Q: What surface of the target does this binder cover?

A: The target is a phosphoribosyltransferase domain-containing protein from the Terrabacteria group. A 76-residue minibinder lies along one of its exposed strands and reaches the helices and loops on either side. All structures and binding outcomes here are computed rather than measured.

Q: The target sequence is: MPFADRVDAGRQLARRVRHLAAPDVVVLGLPRGGVPVAFEVARELGAPLDVIVVRKLGYPFRPELAMGAIGEDGCEVLDRAEVALHGVTDEQVRAVERREREELEARVRRLRGDRQRIDLTARTALIVDDGIATGATAQVACRVARLQGAARVVVAAPVAPASAAEELDAADALVVVESPEPFGAVGRWYRRFEPVTDEEVAALLNA
The starting binder is: NDKKNRFHPIELEIKDEDGEKTGTITIYLKLNEKRYKKYLEIKEKKGEKSKAIDLEELEELSDGLIPILSIPKRKR

The two are predicted to dock like this:
């Protein structure tokens, strides 16, 4: 049994990645479940902690299929030429993006309040989740971190399958404590895996 | 040579300040095929006793590629 809970997993990850630390590292938790893990990592490294907030942009006619994604400070991950090939106009893209950006900004306010996002310019972004199943969300976060000026992007998680690395081409490295096969779901590797709340995330960011 | 970096699994030995092995960790590091072959050569030299490289070997493999992998020198 690898992990009792996210605190235990975060401490195990933190102790193992301590030797890989660089002085320019910013630890970024993927909300919500990644933030308790990232907190333990940031504490061990003596590094600042923030969240990285992203939202997918679903196709207007098939919202479950992502045509792109957004992040804070106007970040956009979108191939407009490919989206146009699927019959989506620029105006449709802008409408979806406007709605999703409102939701993103509301989430950021709830999690971080009035504090400024930590600047990633020329720094190492260490993106942390409680586990990585497919890598899709982490990949978007990597691209957003790059757009926000990160010179290096590393993804770390207590648990991920080997196949997750194939989806993380925007990252420079993926660091894991356990890489089990068959993987199943992230929660399988935790004894306690209760949902993390926005309030818990906000408290960790303010600690 | 190879124009494409790909993630490769790298097993890394973790030691405490006294040099005692405390575990291993898997790093998926983005390397071209030439550097991955260098990693495999390092592992082959280690033989049957260990499958993980140490921090000095990792630094040699990744010299200057990723700052987070830079290993500070220790002083007594």
């Amino acid at each position: 049994m690898p992990f009792a809970d996210r605190v235990d997993a975060g401490r195990q990850l933190a102790r193992r990645v301590r030797h890989l630390a660089a002085p320019d590292v910013v630890v970024l938790g993927l909300p919500r479940g990644g933030v308790p893990v990232a907190f333990e990592v940031a504490r061990e490294l003596g590094a600042p902690l923030d969240v990285i907030v992203v939202r997918k942009l679903g196709y207007p006619f098939r919202p479950e299929l992502a045509m792109g994604a957004i992040g804070e400070d106007g970040c956009e991950v979108l191939d407009r030429a490919e989206v146009a090939l699927h019959g989506v106009t620029d105006e449709q893209v802008r409408a979806v993006e406007r709605r999703e950006r409102e939701e993103l900004e509301a989430r950021v306010r709830r999690l971080r309040g009035d504090r400024q996002r930590i600047d990633l310019t020329a720094r190492t972004a260490l993106i942390v989740d409680d586990g990585i199943a497919t890598g899709a969300t982490a990949q978007v976060a990597c691209r957003v971190a790059r757009l926000q000026g990160a010179a290096r992007v590393v993804v770390a998680a207590p648990v991920a399958p080997a196949s997750a690395a194939e989806e993380l081409d925007a990252a420079d490295a993926l660091v894991v404590v356990e890489s089990p096969e068959p993987f199943g779901a992230v929660g399988r590797w935790y004894r306690r895996f209760e949902p993390v709340t926005d309030e818990e995330v906000a408290a960790l960011l303010n600690a | 040579n190879d124009k494409k970096n790909r993630f490769h699994p790298i097993e890394l030995e973790i030691k405490d300040e006294d040099g005692e092995k405390t575990g291993t960790i898997t790093i998926y590091l983005k390397l071209n095929e030439k550097r991955y072959k260098k990693y495999l050569e390092i592992k082959e030299k280690k033989g049957e006793k260990s499958k993980a490289i140490d921090l000095e070997e990792l630094e040699e493999l990744s010299d200057g590629l990723i700052p987070i992998l830079s290993i500070p020198k220790r002083k007594r």
How do they meet?

A: The binder's second strand pairs with the target backbone at D172, L174 and V176. Its first strand touches target H19 and A165, and a late loop reaches target L20 and R152. Substitutions are always in the binder, and each variant is compared with the parent, the best design so far.

Q: Does K30E with I68W make a better binder?

A: No, a worse one is predicted. In the parent, binder K30 hydrogen-bonds to the backbone of target D169 and A171, while I68, in the binder's loop, rests against target L20, V25, T124 and V154. The variant has no reliable placement. Glutamate near two aspartates and a bulky tryptophan are both plausible causes.

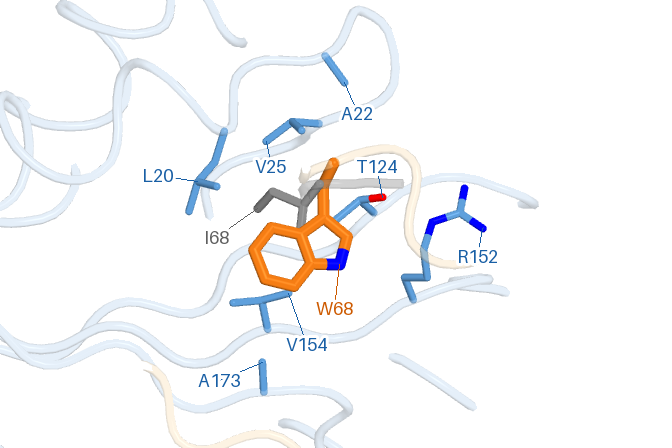
I68W is shown near target L20, V25 and V154, with the old side chain gray, the new one orange and target residues blue. These views use one predicted model apiece and draw its polar contacts as dashes; only those that persist from model to model count as bonds in the text.

Q: What do L65K and I68V do to affinity?

A: They leave predicted affinity about unchanged. Binder position 65 only grazes target R152 either way. The shorter valine gives up most of isoleucine's packing, but binder L69 gains a backbone hydrogen bond to target A21, which may compensate.

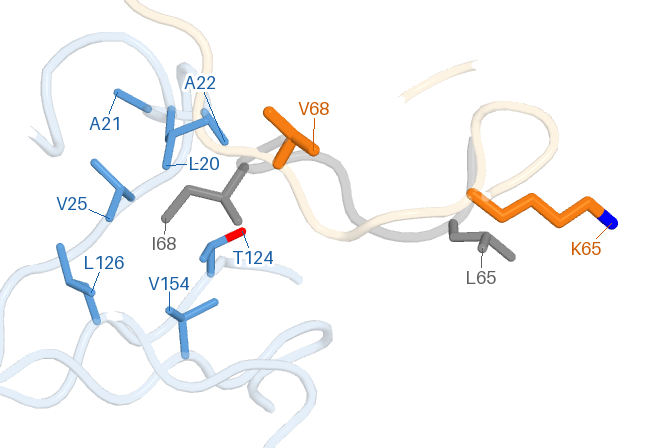
I68V and L65K are shown with target L20, A21, A22 and V154.

Q: Is binding enhanced by I25V with L29F?

A: No, it is essentially unaltered in the prediction. Both sit on the second strand. Valine keeps target R16 but loses V175 and V176, while phenylalanine makes firmer contact with target A173, so the changes may offset each other.

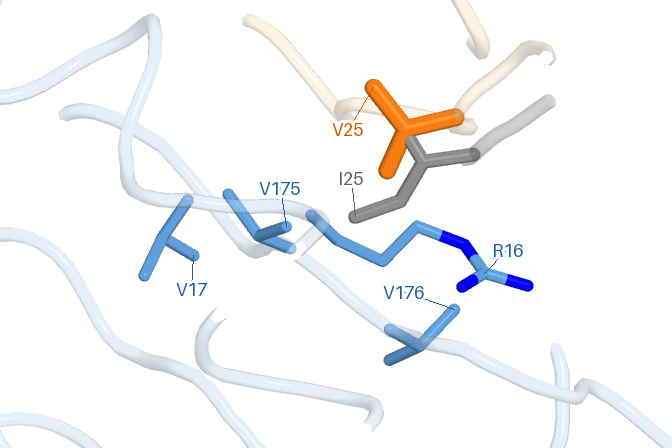
I25V is shown near target R16, V175 and V176.

Q: Do K30S and L69T improve the binder?

A: No, they are predicted to worsen it. Serine probably cannot reach the target backbone as lysine does, and threonine offers less nonpolar surface where the binder's loop meets target L20. With no dependable model of the complex, neither can be singled out.

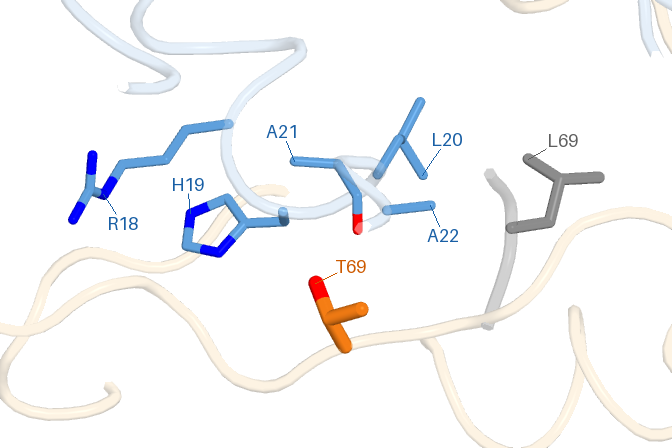
L69T is laid onto the parent's pose near target H19, L20 and A21.

Q: Tell me what Y28L, L29N and S70T do to affinity.

A: They lower predicted affinity sharply, leaving the binder's position uncertain. Binder Y28 normally lies against target A162, A165 and L174 and hydrogen-bonds to S179. Binder L29 and S70 make little or no contact, so the lost ring is a natural suspect, though asparagine could also unsettle the strand.

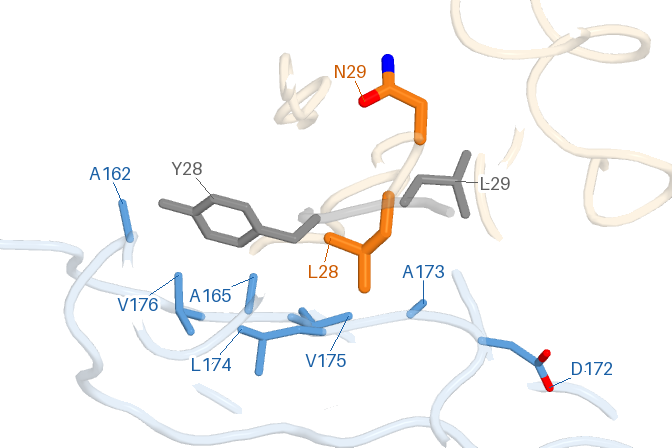
Y28L and L29N are laid onto the parent's pose beside target A162, A165 and L174.

Q: Is binding enhanced by I27L, Y28R and I71M?

A: No, predicted binding is diminished, and no clear arrangement emerges. Binder I27 ordinarily contacts target L20 and V175, while binder I71 just brushes target H19. Arginine may suit the tyrosine's largely nonpolar patch poorly, but its effect is not isolated.

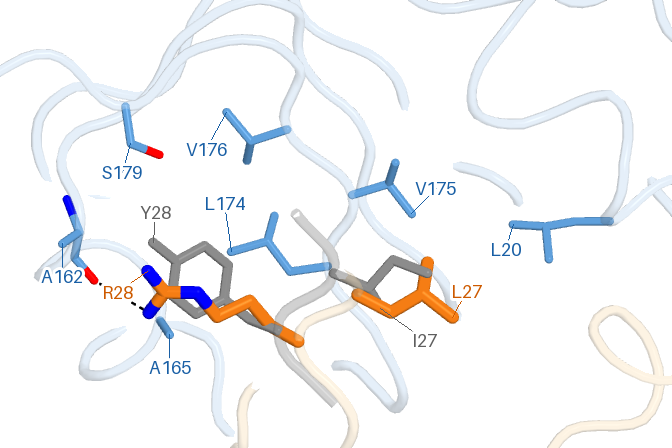
Y28R and I27L are shown with target L20, A165, L174 and V175.

Q: Does I27Y with L29D make a better binder?

A: No, a far worse one by prediction, with no trustworthy placement. Tyrosine may crowd target L20 and V175. Aspartate is a poor strand former and would also bring negative charge close to target D172.

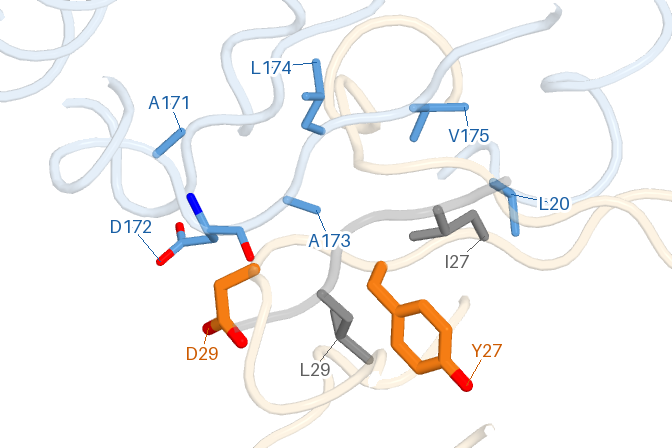
I27Y and L29D are laid onto the parent's pose near target L20, D172 and V175.

Q: What happens to affinity with K30P and I68S?

A: It is predicted to stay about the same. Proline loses lysine's hydrogen bonds, and serine keeps none of isoleucine's packing. The contacts do not explain this tolerance, but it suggests that neither original side chain is essential. The starting design remains the parent.

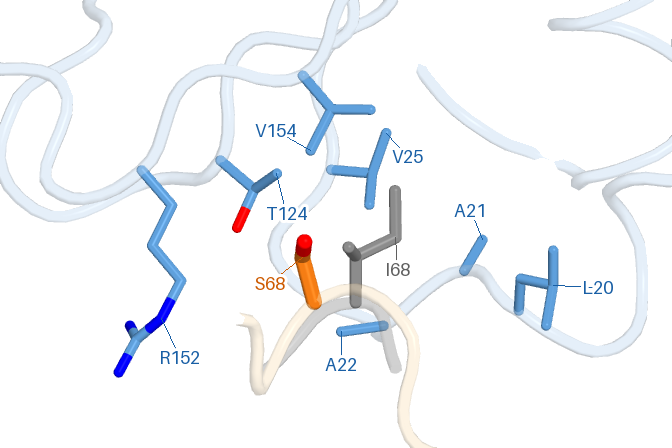
I68S is shown with target L20, V25, T124 and V154.

Q: Is binding enhanced by I14L with Y28F?

A: Yes, predicted binding is enhanced, and this variant becomes the parent. On the first strand, leucine keeps target H19 and adds R16. Phenylalanine loses the hydrogen bond to target S179 but preserves the ring's packing and the backbone pairing with target L174. The hydroxyl looks dispensable, though the gain belongs to the pair.

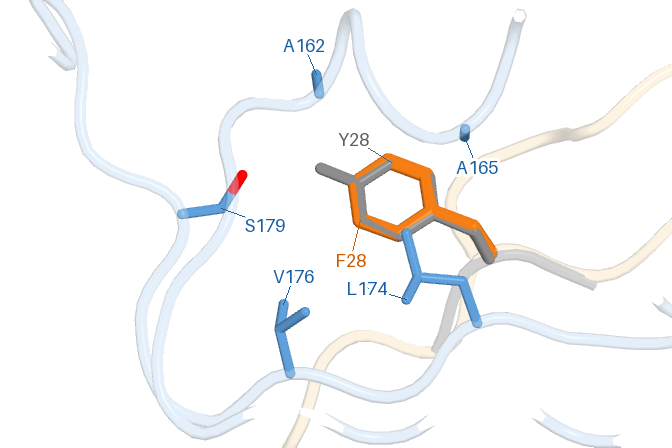
Y28F is shown beside target A162, A165, L174 and S179.

Q: Do I27M and P67Y improve on that parent?

A: No, the prediction is worse, and the binder finds no convincing position. In the parent, binder I27 touches target V175 and binder P67 touches target R152. Replacing rigid proline with a large aromatic residue may reshape the loop, although methionine could contribute too.

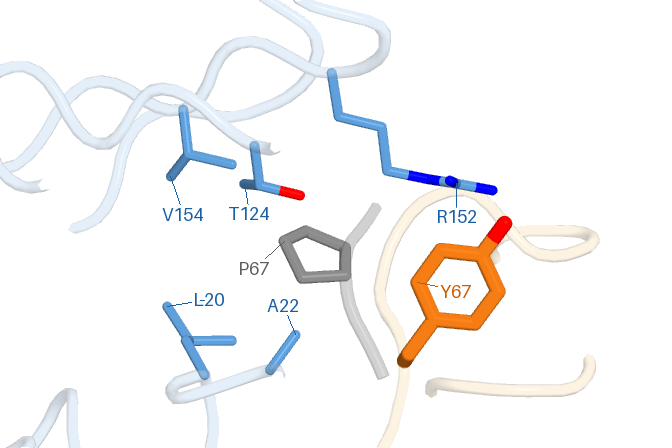
P67Y is laid onto the parent's pose near target L20, R152 and V154.

Q: Tell me what P67S and K73I do to affinity.

A: They lower it in the prediction. Serine trades proline's packing for a hydrogen bond to target R152, and isoleucine gives a previously unengaged loop position contact with target R18. Those contacts do not explain the decline. Both variants lacking binder P67 fare worse, so its rigidity may matter.

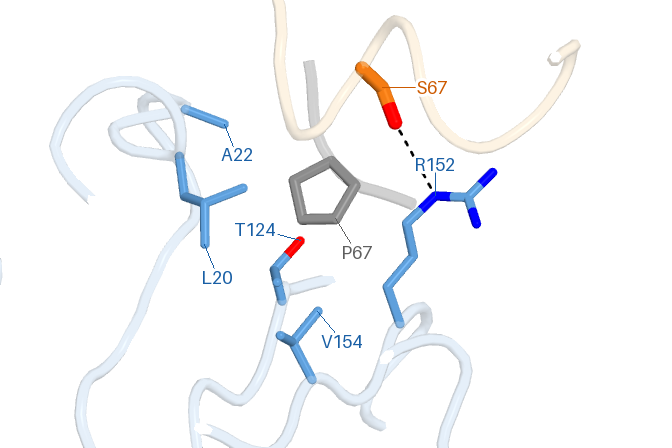
P67S is shown with target L20, T124 and R152.

Q: Is binding enhanced by I27H with K30L?

A: No, it is predicted to diminish. Histidine keeps target V175 and adds a hydrogen bond to H19, but leucine loses lysine's bonds to the backbone of target D169 and A171. Binder F7 also shifts from target A171, D172 and A173 toward D169. These losses may outweigh the new bond.

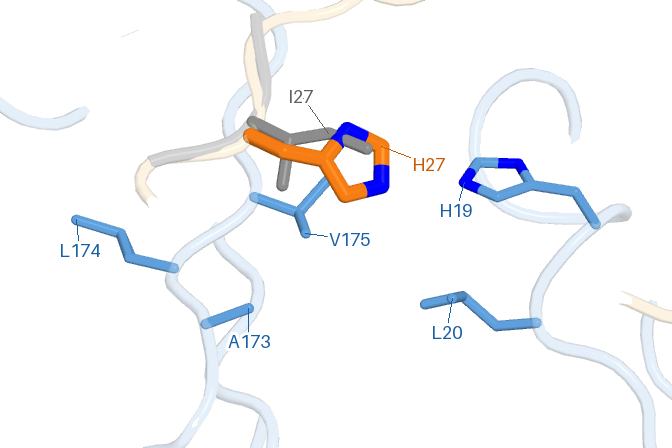
I27H is shown near target H19, L20 and V175.

Q: Does I68M with L69K make a better binder?

A: Yes, it is predicted to, and both carry forward. In this parent, binder I68 only skims target L20, whereas flexible methionine settles against both H19 and L20. Position 69 exchanges packing against target L20 for backbone hydrogen bonding with H19. The loop also gains contacts with target R18, R152 and A173, suggesting a better fit along its length.

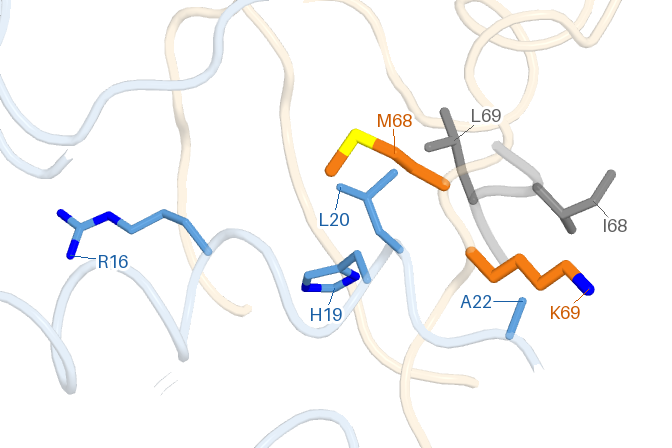
L69K and I68M are shown with target R16, H19 and L20.

Q: What do T26W, I27M and L58F do to affinity?

A: They raise predicted affinity greatly, and all three enter the parent. Threonine hardly engages the target strand, but tryptophan lies against target V176 and S179, with a backbone hydrogen bond to V176. Methionine keeps the contact with target V175, and position 58, in a binder helix, stays off the interface. Binder T24 also gains a hydrogen bond to target R16. Tryptophan's broad ring is a plausible contributor, but this variant cannot separate the three.

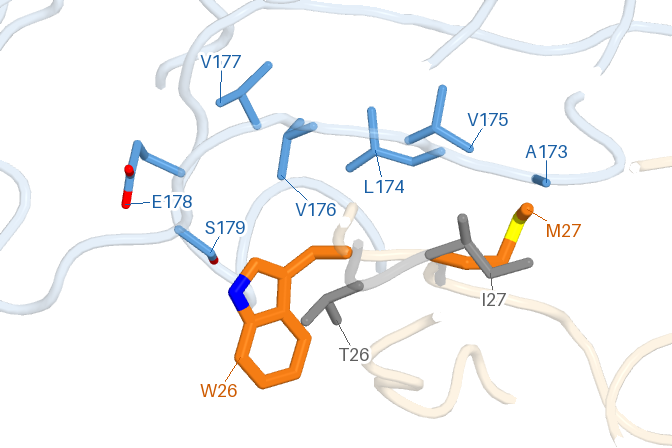
T26W and I27M are shown beside target V175, V176 and S179.

Q: Is binding enhanced by K15L with F28I?

A: No, predicted binding is greatly diminished, and the complex cannot be modelled with confidence. Binder K15, on the first strand, scarcely meets target H19, while binder F28 covers target A162, A165, L174 and S179. As with leucine earlier, a nonpolar side chain seems insufficient at 28 without a flat ring.

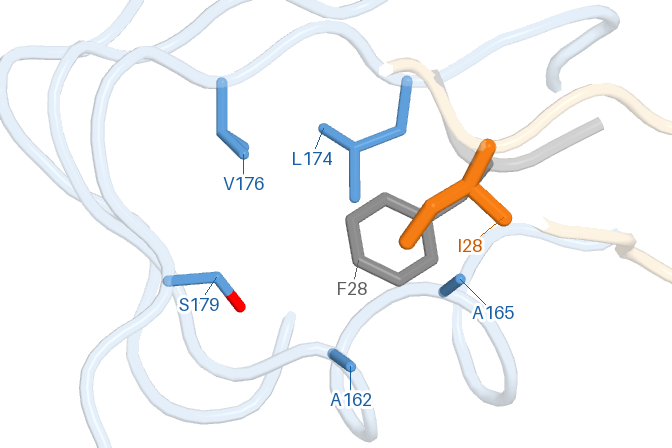
F28I is shown with target A162, A165 and L174.

Q: Do F28Y and I71V make a better binder?

A: No, it is predicted to be about the same. Tyrosine keeps the packing and restores the hydrogen bond to target S179, while valine touches target R18 and H19 just as isoleucine does. Again the ring seems to matter more than the hydroxyl. The parent stays.

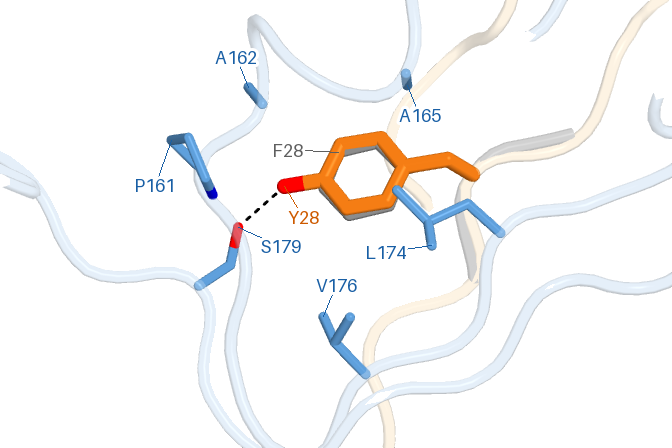
F28Y is shown near target A162, A165, L174 and S179.

Q: Tell me what R6K and W26S do to affinity.

A: They lower predicted affinity sharply. On the first strand, lysine keeps arginine's charge but loses its salt bridge to target E166. Serine retains backbone pairing with target V176 but none of tryptophan's packing, and some contacts with target R16 and H19 disappear too. Backbone pairing alone appears insufficient, though either substitution could drive the loss.

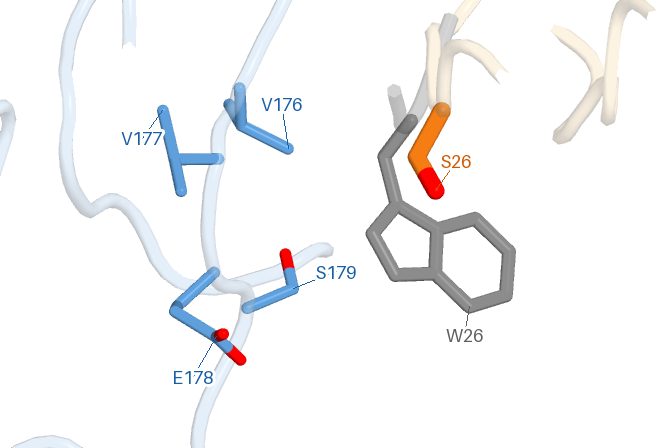
W26S is shown with target V176, V177, E178 and S179.

Q: Which design comes out best overall?

A: The one carrying I14L, T26W, I27M, Y28F, L58F, I68M and L69K. It is predicted to bind far better than the start, with a confidently modelled interface.
Its sequence is: NDKKNRFHPIELELKDEDGEKTGTIWMFLKLNEKRYKKYLEIKEKKGEKSKAIDLEEFEELSDGLIPMKSIPKRKR

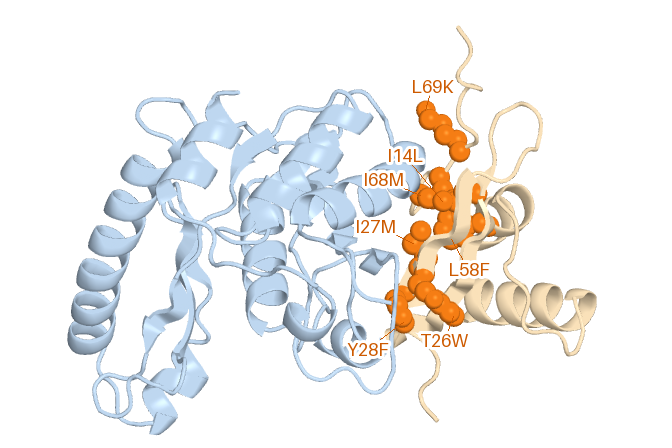
The whole final complex is shown with the target pale blue, the binder pale orange and side chains that differ from the start as orange spheres.

Q: So what does this target want from a binder?

A: The predictions favor a strand that pairs with target L174 and V176 and covers the adjoining surface with rings: tryptophan at binder 26, and phenylalanine or tyrosine at 28. Nonpolar side chains at binder 25 and 27 cover target V175. On the first strand, the best design has arginine at 6 for target E166, phenylalanine at 7 for target A165 and L168, and leucine at 14 for target R16 and H19. In the binder's loop, they favor proline at 67, and methionine at 68 together with lysine at 69, whose backbone bonds to target H19.

They disfavor variants that remove the ring at binder 28, shrink 26 to serine, replace the proline at 67, or put polar rings at 27 or small polar residues at 29. Every variant combines substitutions, so these single-position preferences remain inferences.